# Side-chain changes in a lysozyme minibinder

The starting design is an 88-residue minibinder that lays its helix 2 against lysozyme around the target's helices. Helix 4, the following loop and helix 5 continue the interface, with the loop reaching residues on the target's strands.

Target sequence: MALKGIDVSQWQGNIDWQKVKSADIQFAMLRAGYGRNNLDTKFHRNAQGAIAAGIPIGLYWFSYALNVEMARREAQYAVEVAKKYKITWPIAYDLEYDTVSYADKNGVAITKILATQMAVAFCEEIKRLGYIPMVYTNLDYLNRYFDRSKLPYELWYAQYASTASVADKEIWQYSSKGSVPGIAGNVDMNHGYKDYGNGGDSKPDPAPTPSPAPSGTTLNLAVAVMQGKYGAGQDRKNALGTRYQEVQDFINHIAGASTDTLVAEVMQGKYGNGKTREIVLGGKYKAVQDKINGKGSGAVYYTVRSGDTLSGIAAKYGTTYQKLAQMNGIANPNKIYAGQKLRIK

Starting binder: MDERFERFFANLSDMSEAYRRLYYHVRAMAPYHPALARAVLAQMAREKRSGRARERRVSPELRARFEELHEALREKVGMSRPGYLDRL

Modelled complex:
């Protein structure tokens, strides 16, 4: 008897996975992302929810690859998010109409040879990385864009009918108009003909469950954002979770603040030092650091006169000879010379 | 696809990236559902003429017409929902 499954993406919104489990859903294929590392905005919520409900999961990646290397890279993106979870069902390559139209816009004709080579590159990389590769397609693309004889991979076949025209398949997507408790609106319905594993078993595994939000200080998370760790826009919001607003407000404040405001905040310790400060301040770092180093601060100088001592000068200007020596790079405080220019502030 | 629309959309420089991406997607779908594709293109043409197609985000009205076409195509040939629409 075929396994009852669904496939979902951010298009299904917030899903109540306990209700989905109670509707006898036995597996779920989740969109992990698309193209160049664009994470599905609901992927982490869907993966966590399905696993917590005891529903085994697989993934799919919507391809915007223009060549074999980009398709291989898309497999790597999919696995980078897959390895955060217990994934026992396949990771599917999804090349379809928008893939072809995107390529056309970019001056690339996706031929049967190219599409087949891209699917092979994706699937071989998935296999190399320790997962089960799969190709998602419909009858039209199976006939026009794939050479099935060169794709010895699991097949996820889409055809919305009472019967499938293709016998050689492991998953049949048979409807786009399913009604499943816990999901608002329509959902894609699937028959699974192969059971890929026991992700649905409730046996606790010490394997880490991904945190809904990263740990760390606001400053350290902002540094990671500036280094590209969490992406941009909705991807950043998803990756930072409940930390998004605080981190984004921190970054936006830096972007909108005057140099003088940022100098004051650096002096309060808000931006750390060294590389941390340089990274988080970004394009504002040089102006802020130059003002701190005295280039724009109105540094005050005193010209040493005959008979002066460093301690005497320090007393005159309300500081210490140790501070003056350090500020001016003087190794021997007893060796200052008439005419020597000393920074005192 | 209708020759009139092909001439009207010969120059896309007055359309945002989101609108251009949608145009190519609709063009690819048109052979499978010509009537709904024509309705989407007619709405897009109105928005191109009015200057609305320069906007970074696709209008709610145009998105709704495209979603009708996409659902009809899914019924006919089976396909997933493209990720690029998430940015429209």
């Amino acid at each position: 008897m075929a396994l009852k499954g669904i496939d979902v993406s951010q298009w299904q919104g917030n899903i109540d996975w306990q209700k989905v489990k109670s509707a006898d859903i036995q597996f779920a294929m989740l969109r992990a992302g698309y193209g160049r590392n664009n994470l599905d905005t609901k992927f982490h919520r869907n993966a966590q929810g399905a696993i917590a409900a005891g529903i085994p999961i697989g993934l799919y990646w919507f391809s915007y690859a223009l060549n074999v290397e980009m398709a291989r890279r898309e497999a790597q993106y999919a696995v980078e998010v897959a390895k955060k979870y217990k994934i026992t069902w396949p990771i599917a390559y999804d090349l379809e109409y928008d893939t072809v139209s995107y390529a056309d816009k970019n001056g690339v004709a996706i031929t049967k040879i190219l599409a087949t080579q891209m699917a092979v590159a994706f699937c071989e990389e998935i296999k190399r990385l320790g997962y089960i590769p799969m190709v998602y397609t419909n009858l039209d693309y199976l006939n026009r864009y794939f050479d099935r004889s060169k794709l010895p991979y699991e097949l996820w076949y889409a055809q919305y009918a009472s019967t499938a025209s293709v016998a050689d398949k492991e998953i049949w997507q048979y409807s786009s108009k399913g009604s499943v408790p816990g999901i608002a609106g329509n959902v894609d319905m699937n028959h699974g003909y192969k059971d890929y594993g026991n992700g649905g078993d409730s046996k606790p595994d010490p394997a880490p469950t991904p945190s809904p939000a990263p740990s760390g200080t606001t400053l350290n998370l902002a540094v990671a954002v500036m280094q590209g760790k969490y992406g941009a826009g909705q991807d950043r919001k998803n990756a930072l979770g409940t930390r998004y607003q605080e981190v984004q407000d921190f970054i936006n404040h830096i972007a909108g603040a005057s140099t003088d405001t940022l100098v004051a905040e650096v002096m309060q310790g808000k931006y750390g030092n060294g590389k941390t400060r340089e990274i988080v301040l970004g394009g504002k770092y040089k102006a802020v650091q130059d003002k701190i180093n005295g280039k724009g601060s109105g540094a005050v100088y005193y010209t040493v006169r005959s008979g002066d001592t460093l301690s005497g000068i320090a007393a005159k200007y309300g500081t210490t000879y140790q501070k003056l020596a350090q500020m001016n790079g003087i190794a021997n405080p007893n060796k200052i010379y008439a005419g020597q220019k000393l920074r005192i502030k | 696809m209708d020759e009139r629309f092909e001439r009207f959309f010969a120059n896309l420089s007055d359309m945002s990236e989101a609108y251009r991406r949608l145009y190519y997607h609709v063009r690819a779908m048109a052979p499978y559902h010509p009537a709904l594709a024509r309705a989407v293109l007619a709405q897009m043409a109105r928005e191109k003429r009015s200057g609305r197609a320069r906007e970074r985000r696709v209008s709610p009205e145009l998105r709704a017409r495209f979603e009708e076409l996409h659902e009809a195509l899914r019924e006919k040939v089976g396909m997933s929902r493209p990720g690029y629409l998430d940015r429209l």

Nothing here is measured: all structures and effects on binding are computed predictions. Every mutation is in the binder, and each design is compared with its parent, the best design so far.

## 1. A28Q

Q: Binder A28, in helix 2, only grazes target Y97 and S101. What does A28Q do?

A: It is predicted to improve binding and is carried forward. Q28 rests against target V100 and S101, and binder D86 gains contact with target W11. The longer side chain probably spans a gap that alanine leaves open.

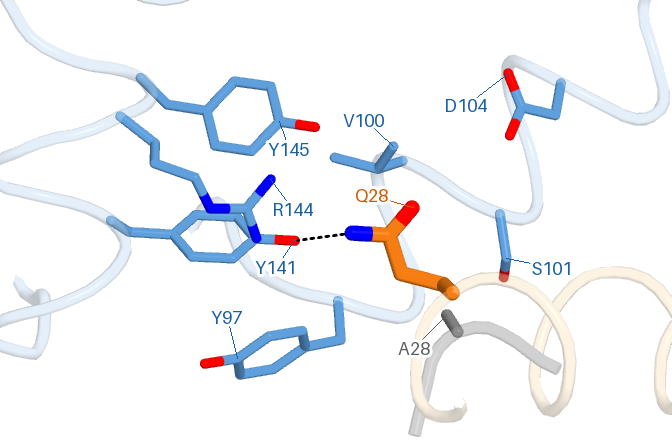
A28Q near target Y97, V100, S101 and D104, with the old side chain gray, the new one orange and target residues blue. The close-ups each come from a single predicted structure, whose polar contacts are dashed; the text counts only contacts that most of the models share.

## 2. E17D and L73V

Q: Binder E17 (helix 2) lies against target K105 in a salt bridge, while binder L73 (helix 4) has no steady contact in this parent. How do E17D and L73V fare together?

A: They bring a large predicted gain, and both are kept. The shorter D17 retains the salt bridge, and V73 has no lasting partner. These contacts do not explain the gain, and neither mutation can be credited alone.

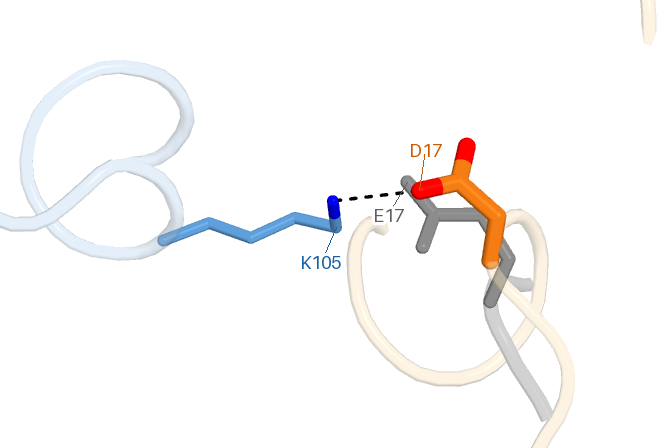
E17D beside target K105.

## 3. R74Y and R81Y

Q: Binder R74 (helix 4) forms a salt bridge with target D188, and binder R81 (loop) leans on target W11. What follows from R74Y with R81Y?

A: The design is predicted to bind far worse, and the parent stays. No reliable pose emerges. Removing the positive charges may matter, but the two effects cannot be separated.

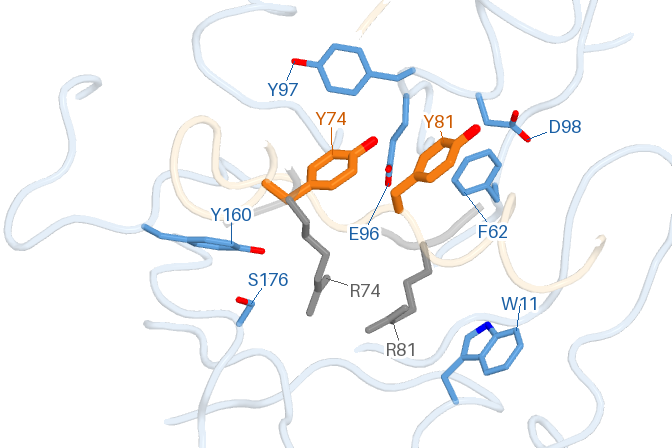
R74Y and R81Y with target W11, F62, E96 and Y160.

## 4. V77L

Q: Binder V77, in helix 4, touches target Y97 and makes a backbone hydrogen bond to target N138. How does V77L compare?

A: It is expected to hurt. L77 keeps these contacts, but backbone hydrogen bonds vanish from binder M79 to target Y160 and from binder G83 and Y84 to target Y64. The larger leucine may shift the neighboring loop.

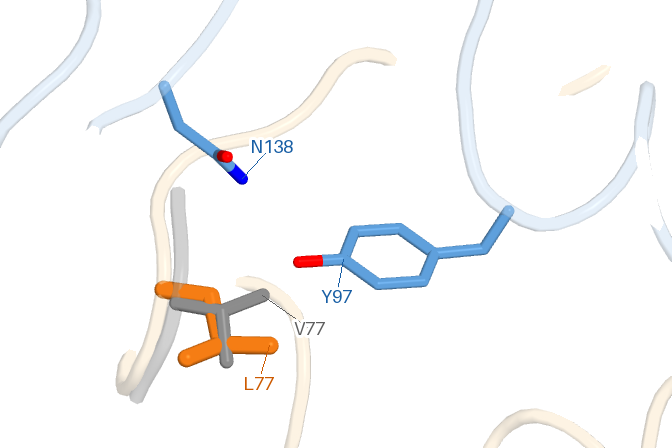
V77L near target Y97 and N138, with the old binder overlaid on the new pose.

## 5. R20Q

Q: Binder R20, in helix 2, sits against target K105. What is the effect of R20Q?

A: The design is predicted to bind better and becomes the parent. Q20 still touches that lysine, and binder R81 gains a backbone hydrogen bond to target R31. Neutral glutamine plausibly relieves repulsion between positive charges.

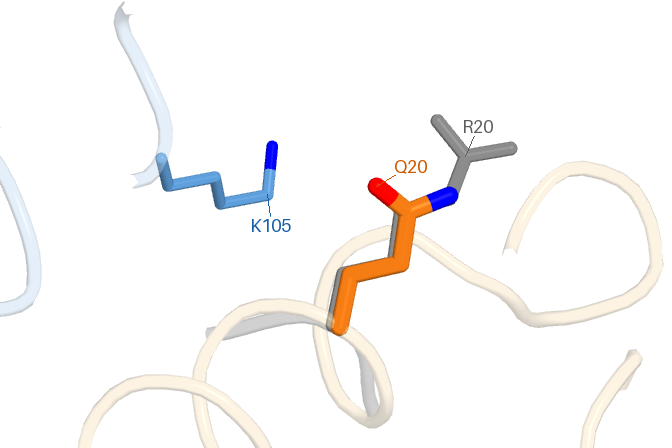
R20Q beside target K105.

## 6. Q28F

Q: Binder Q28 contacts target V100 and S101 and, in this parent, hydrogen-bonds to target D104. What happens with Q28F?

A: The result is a predicted loss. The ring meets target Y97 and V100 but cannot make the hydrogen bond, and binder Y24 loses contact with target S101. A polar tip seems more useful here than aromatic bulk.

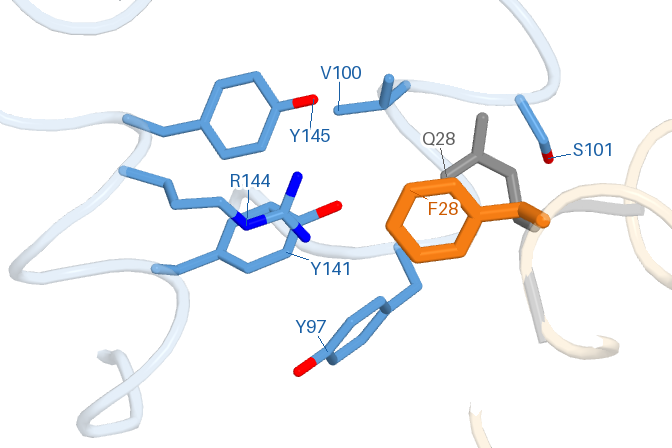
Q28F near target Y97, V100 and S101, with the old binder overlaid on the new pose.

## 7. R81V

Q: Binder R81 lies against target W11, with a backbone hydrogen bond to target R31. What does R81V do?

A: It is predicted to impair binding greatly. V81 instead touches target F62 and makes a backbone hydrogen bond to target E96, while binder S80 loses its side-chain hydrogen bonds to target D94 and E96. The short, branched residue appears to reseat the loop.

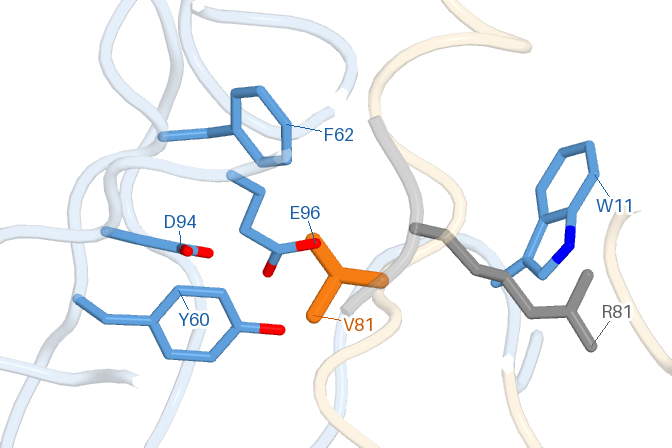
R81V among target W11, F62, D94 and E96.

## 8. H25R and R81N

Q: Binder H25 (helix 2) touches and hydrogen-bonds to target D98, while binder R81 engages target W11 and R31. How does H25R with R81N fare?

A: The pair is expected to hurt. R25 forms a salt bridge with target D98, but N81 moves to target F62, and binder G78 and S80 lose hydrogen bonds to target N138 and D94, respectively. Loop disruption may outweigh the new charge pairing, though neither mutation is isolated.

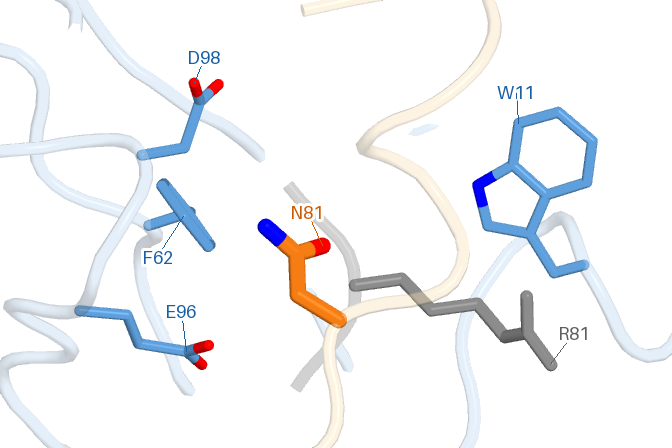
R81N with target W11, F62, E96 and D98.

## 9. R81F

Q: R81F puts an aromatic ring where the binder's arginine meets target W11 and R31. What is the outcome?

A: A large predicted loss follows. The binder cannot be placed with confidence, so there are no contacts to interpret. A rigid ring may be a poor substitute for a flexible, charged chain.

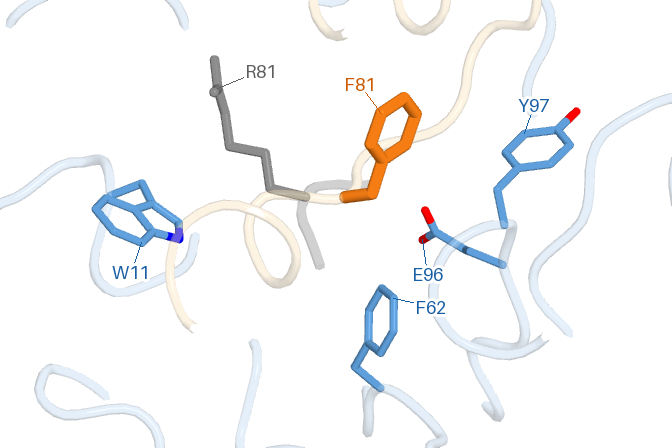
R81F with target W11, F62, E96 and Y97.

## 10. R74I

Q: Binder R74 pairs its charge with target D188. How does R74I compare?

A: It is predicted to bind much worse. I74 settles against target Y160, the salt bridge disappears, and binder S80 loses its hydrogen bond to target D94. A hydrophobic contact apparently cannot replace the charge pair.

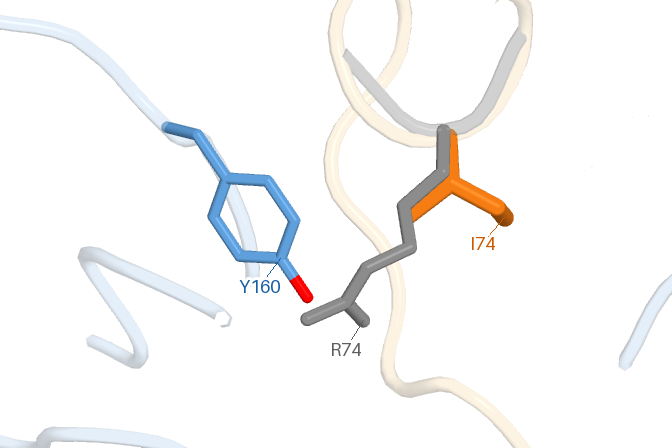
R74I beside target Y160, with the old binder overlaid on the new pose.

## 11. E75D

Q: Binder E75, in helix 4, hydrogen-bonds to target S176 and lies along target K177. What comes of E75D?

A: It is predicted to impair binding. D75 keeps the hydrogen bond and trades packing against the lysine for a salt bridge. The shorter chain may fit less well, but the contacts offer no clear explanation.

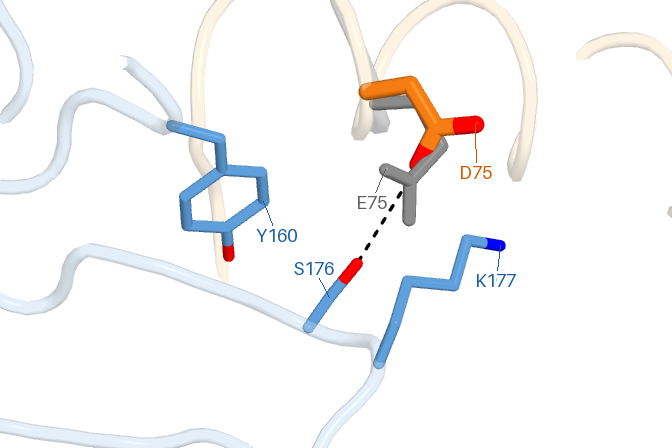
E75D near target Y160, S176 and K177.

## 12. R74V and D86A

Q: Binder R74 pairs with target D188, and binder D86 (helix 5) has a hydrogen bond to target Q10 and a salt bridge to target R31. What do R74V and D86A do?

A: They are expected to hurt severely. The model finds no dependable pose. Neither new side chain can form a salt bridge, a likely cause, although the share due to D86A is unknown.

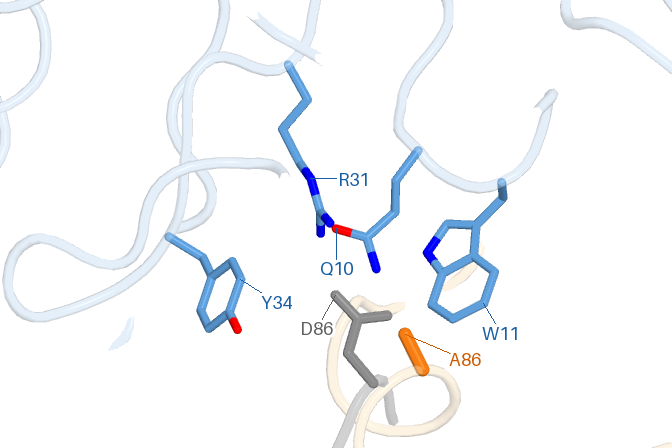
D86A with target Q10, W11, R31 and Y34.

## 13. R81W

Q: Binder R81 contacts target W11 and R31. How does R81W, with the largest aromatic side chain, fare?

A: The design is predicted to bind far worse. Its placement on the target is uncertain. As with phenylalanine, ring surface seems not to make up for arginine's flexibility or charge.

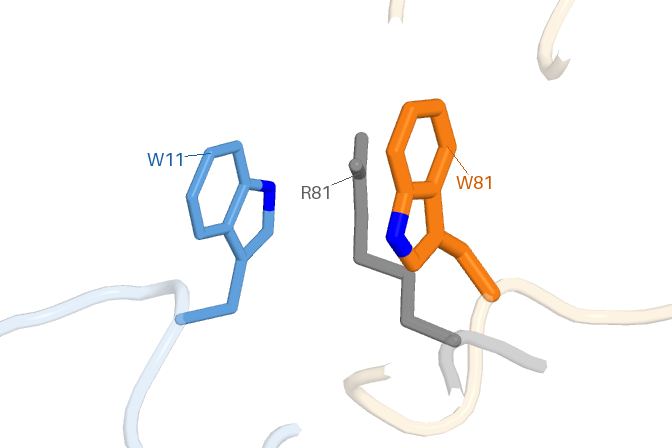
R81W beside target W11.

## 14. R87F

Q: Binder R87, in helix 5, hydrogen-bonds to target Y34 and N38. What happens with R87F?

A: Predicted binding is about the same, and the parent is retained. F87 loses these bonds and only brushes target Y34. They may contribute little, perhaps because water can satisfy the same groups.

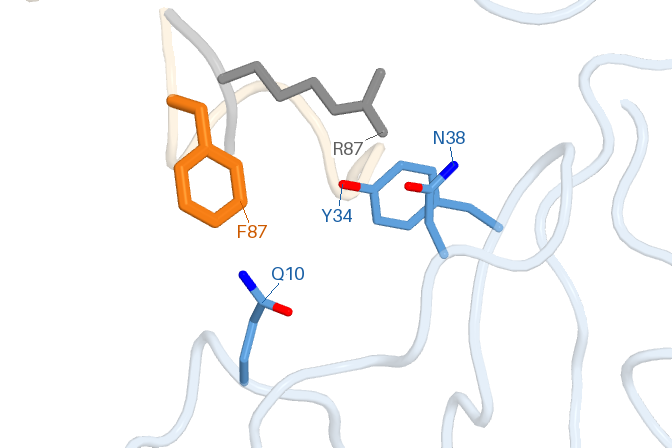
R87F near target Q10, Y34 and N38.

## 15. G78V

Q: Binder G78 begins the loop and makes a backbone hydrogen bond to target N138. What does G78V do?

A: The predicted loss is large. V78 keeps the bond and adds contact with target A158, Q159 and Y160, but binder S80, R81 and P82 lose contacts with target Y136, R31 and F62, respectively. Making room for a side chain probably displaces the loop.

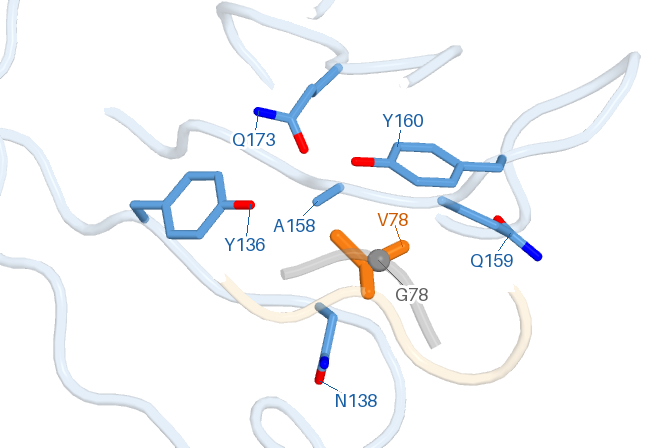
G78V among target N138, A158, Q159 and Y160.

## 16. E71D and R81Y

Q: Binder E71 (helix 4) has no persistent target partner, while binder R81 meets target W11 and R31. How does E71D with R81Y compare?

A: The pair is predicted to impair binding sharply. D71 remains unengaged and Y81 still touches target W11, but binder S80 loses its side-chain hydrogen bonds to target D94 and E96. The other position 81 variants make R81Y the likelier cause, though it is not tested alone.

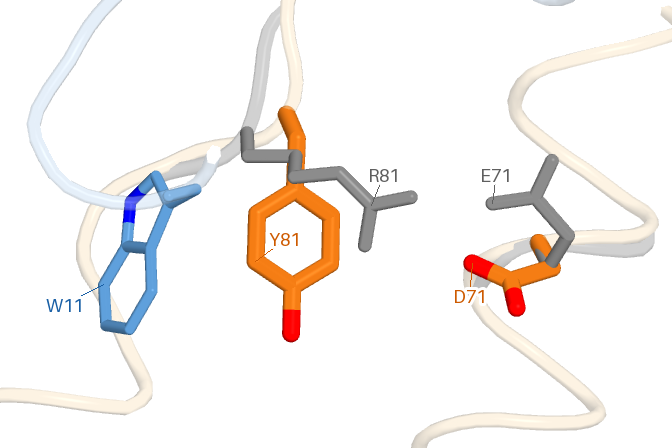
R81Y and E71D with target W11, the old binder overlaid on the new pose.

## 17. Y24H

Q: Binder Y24, in helix 2, lies across target S101, D104 and K105. What is the effect of Y24H?

A: It is expected to hurt. H24 has the same neighbors, while binder R81 loses its backbone hydrogen bond to target R31. The smaller ring may cover this surface less fully.

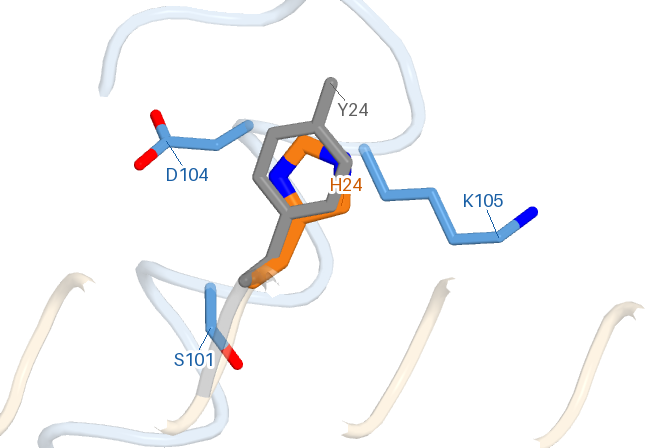
Y24H against target S101, D104 and K105.

## What this target wants from a binder

The best overall is design 5, which carries E17D, R20Q, A28Q and L73V and is predicted to bind far better than the start.

Final binder: MDERFERFFANLSDMSDAYQRLYYHVRQMAPYHPALARAVLAQMAREKRSGRARERRVSPELRARFEELHEAVREKVGMSRPGYLDRL

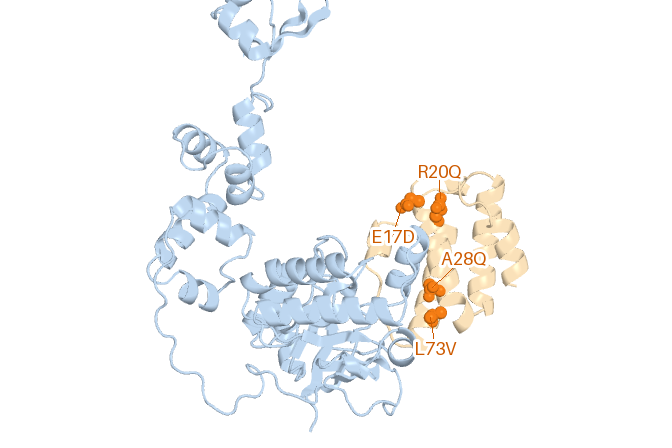
The final complex, with the target pale blue, the binder pale orange and side chains that differ from the start as orange spheres.

The predictions most strongly favor preserving the binder's loop and the nearby part of helix 4: arginine at 74 to pair with target D188, glycine at 78, and arginine at 81 against target W11. Every design that replaces one of these is predicted to bind worse, usually far worse. Several also lose the hydrogen bond from binder S80 to target D94, suggesting that this small hydroxyl residue needs precise placement. Nearby, the predictions prefer valine to leucine at binder position 77 and glutamate to aspartate at 75.

Along binder helix 2, they favor neutral glutamine at 20 beside target K105, tyrosine's broad ring at 24, and glutamine at 28 reaching target D104. Binder D17 and V73 are supported only as a pair, while position 87 tolerates phenylalanine without benefit.

Above all, the predictions favor avoiding added bulk at binder position 78 and hydrophobic or aromatic replacements at 74 and 81. Where such designs gain local contacts, they give up hydrogen bonds along the loop.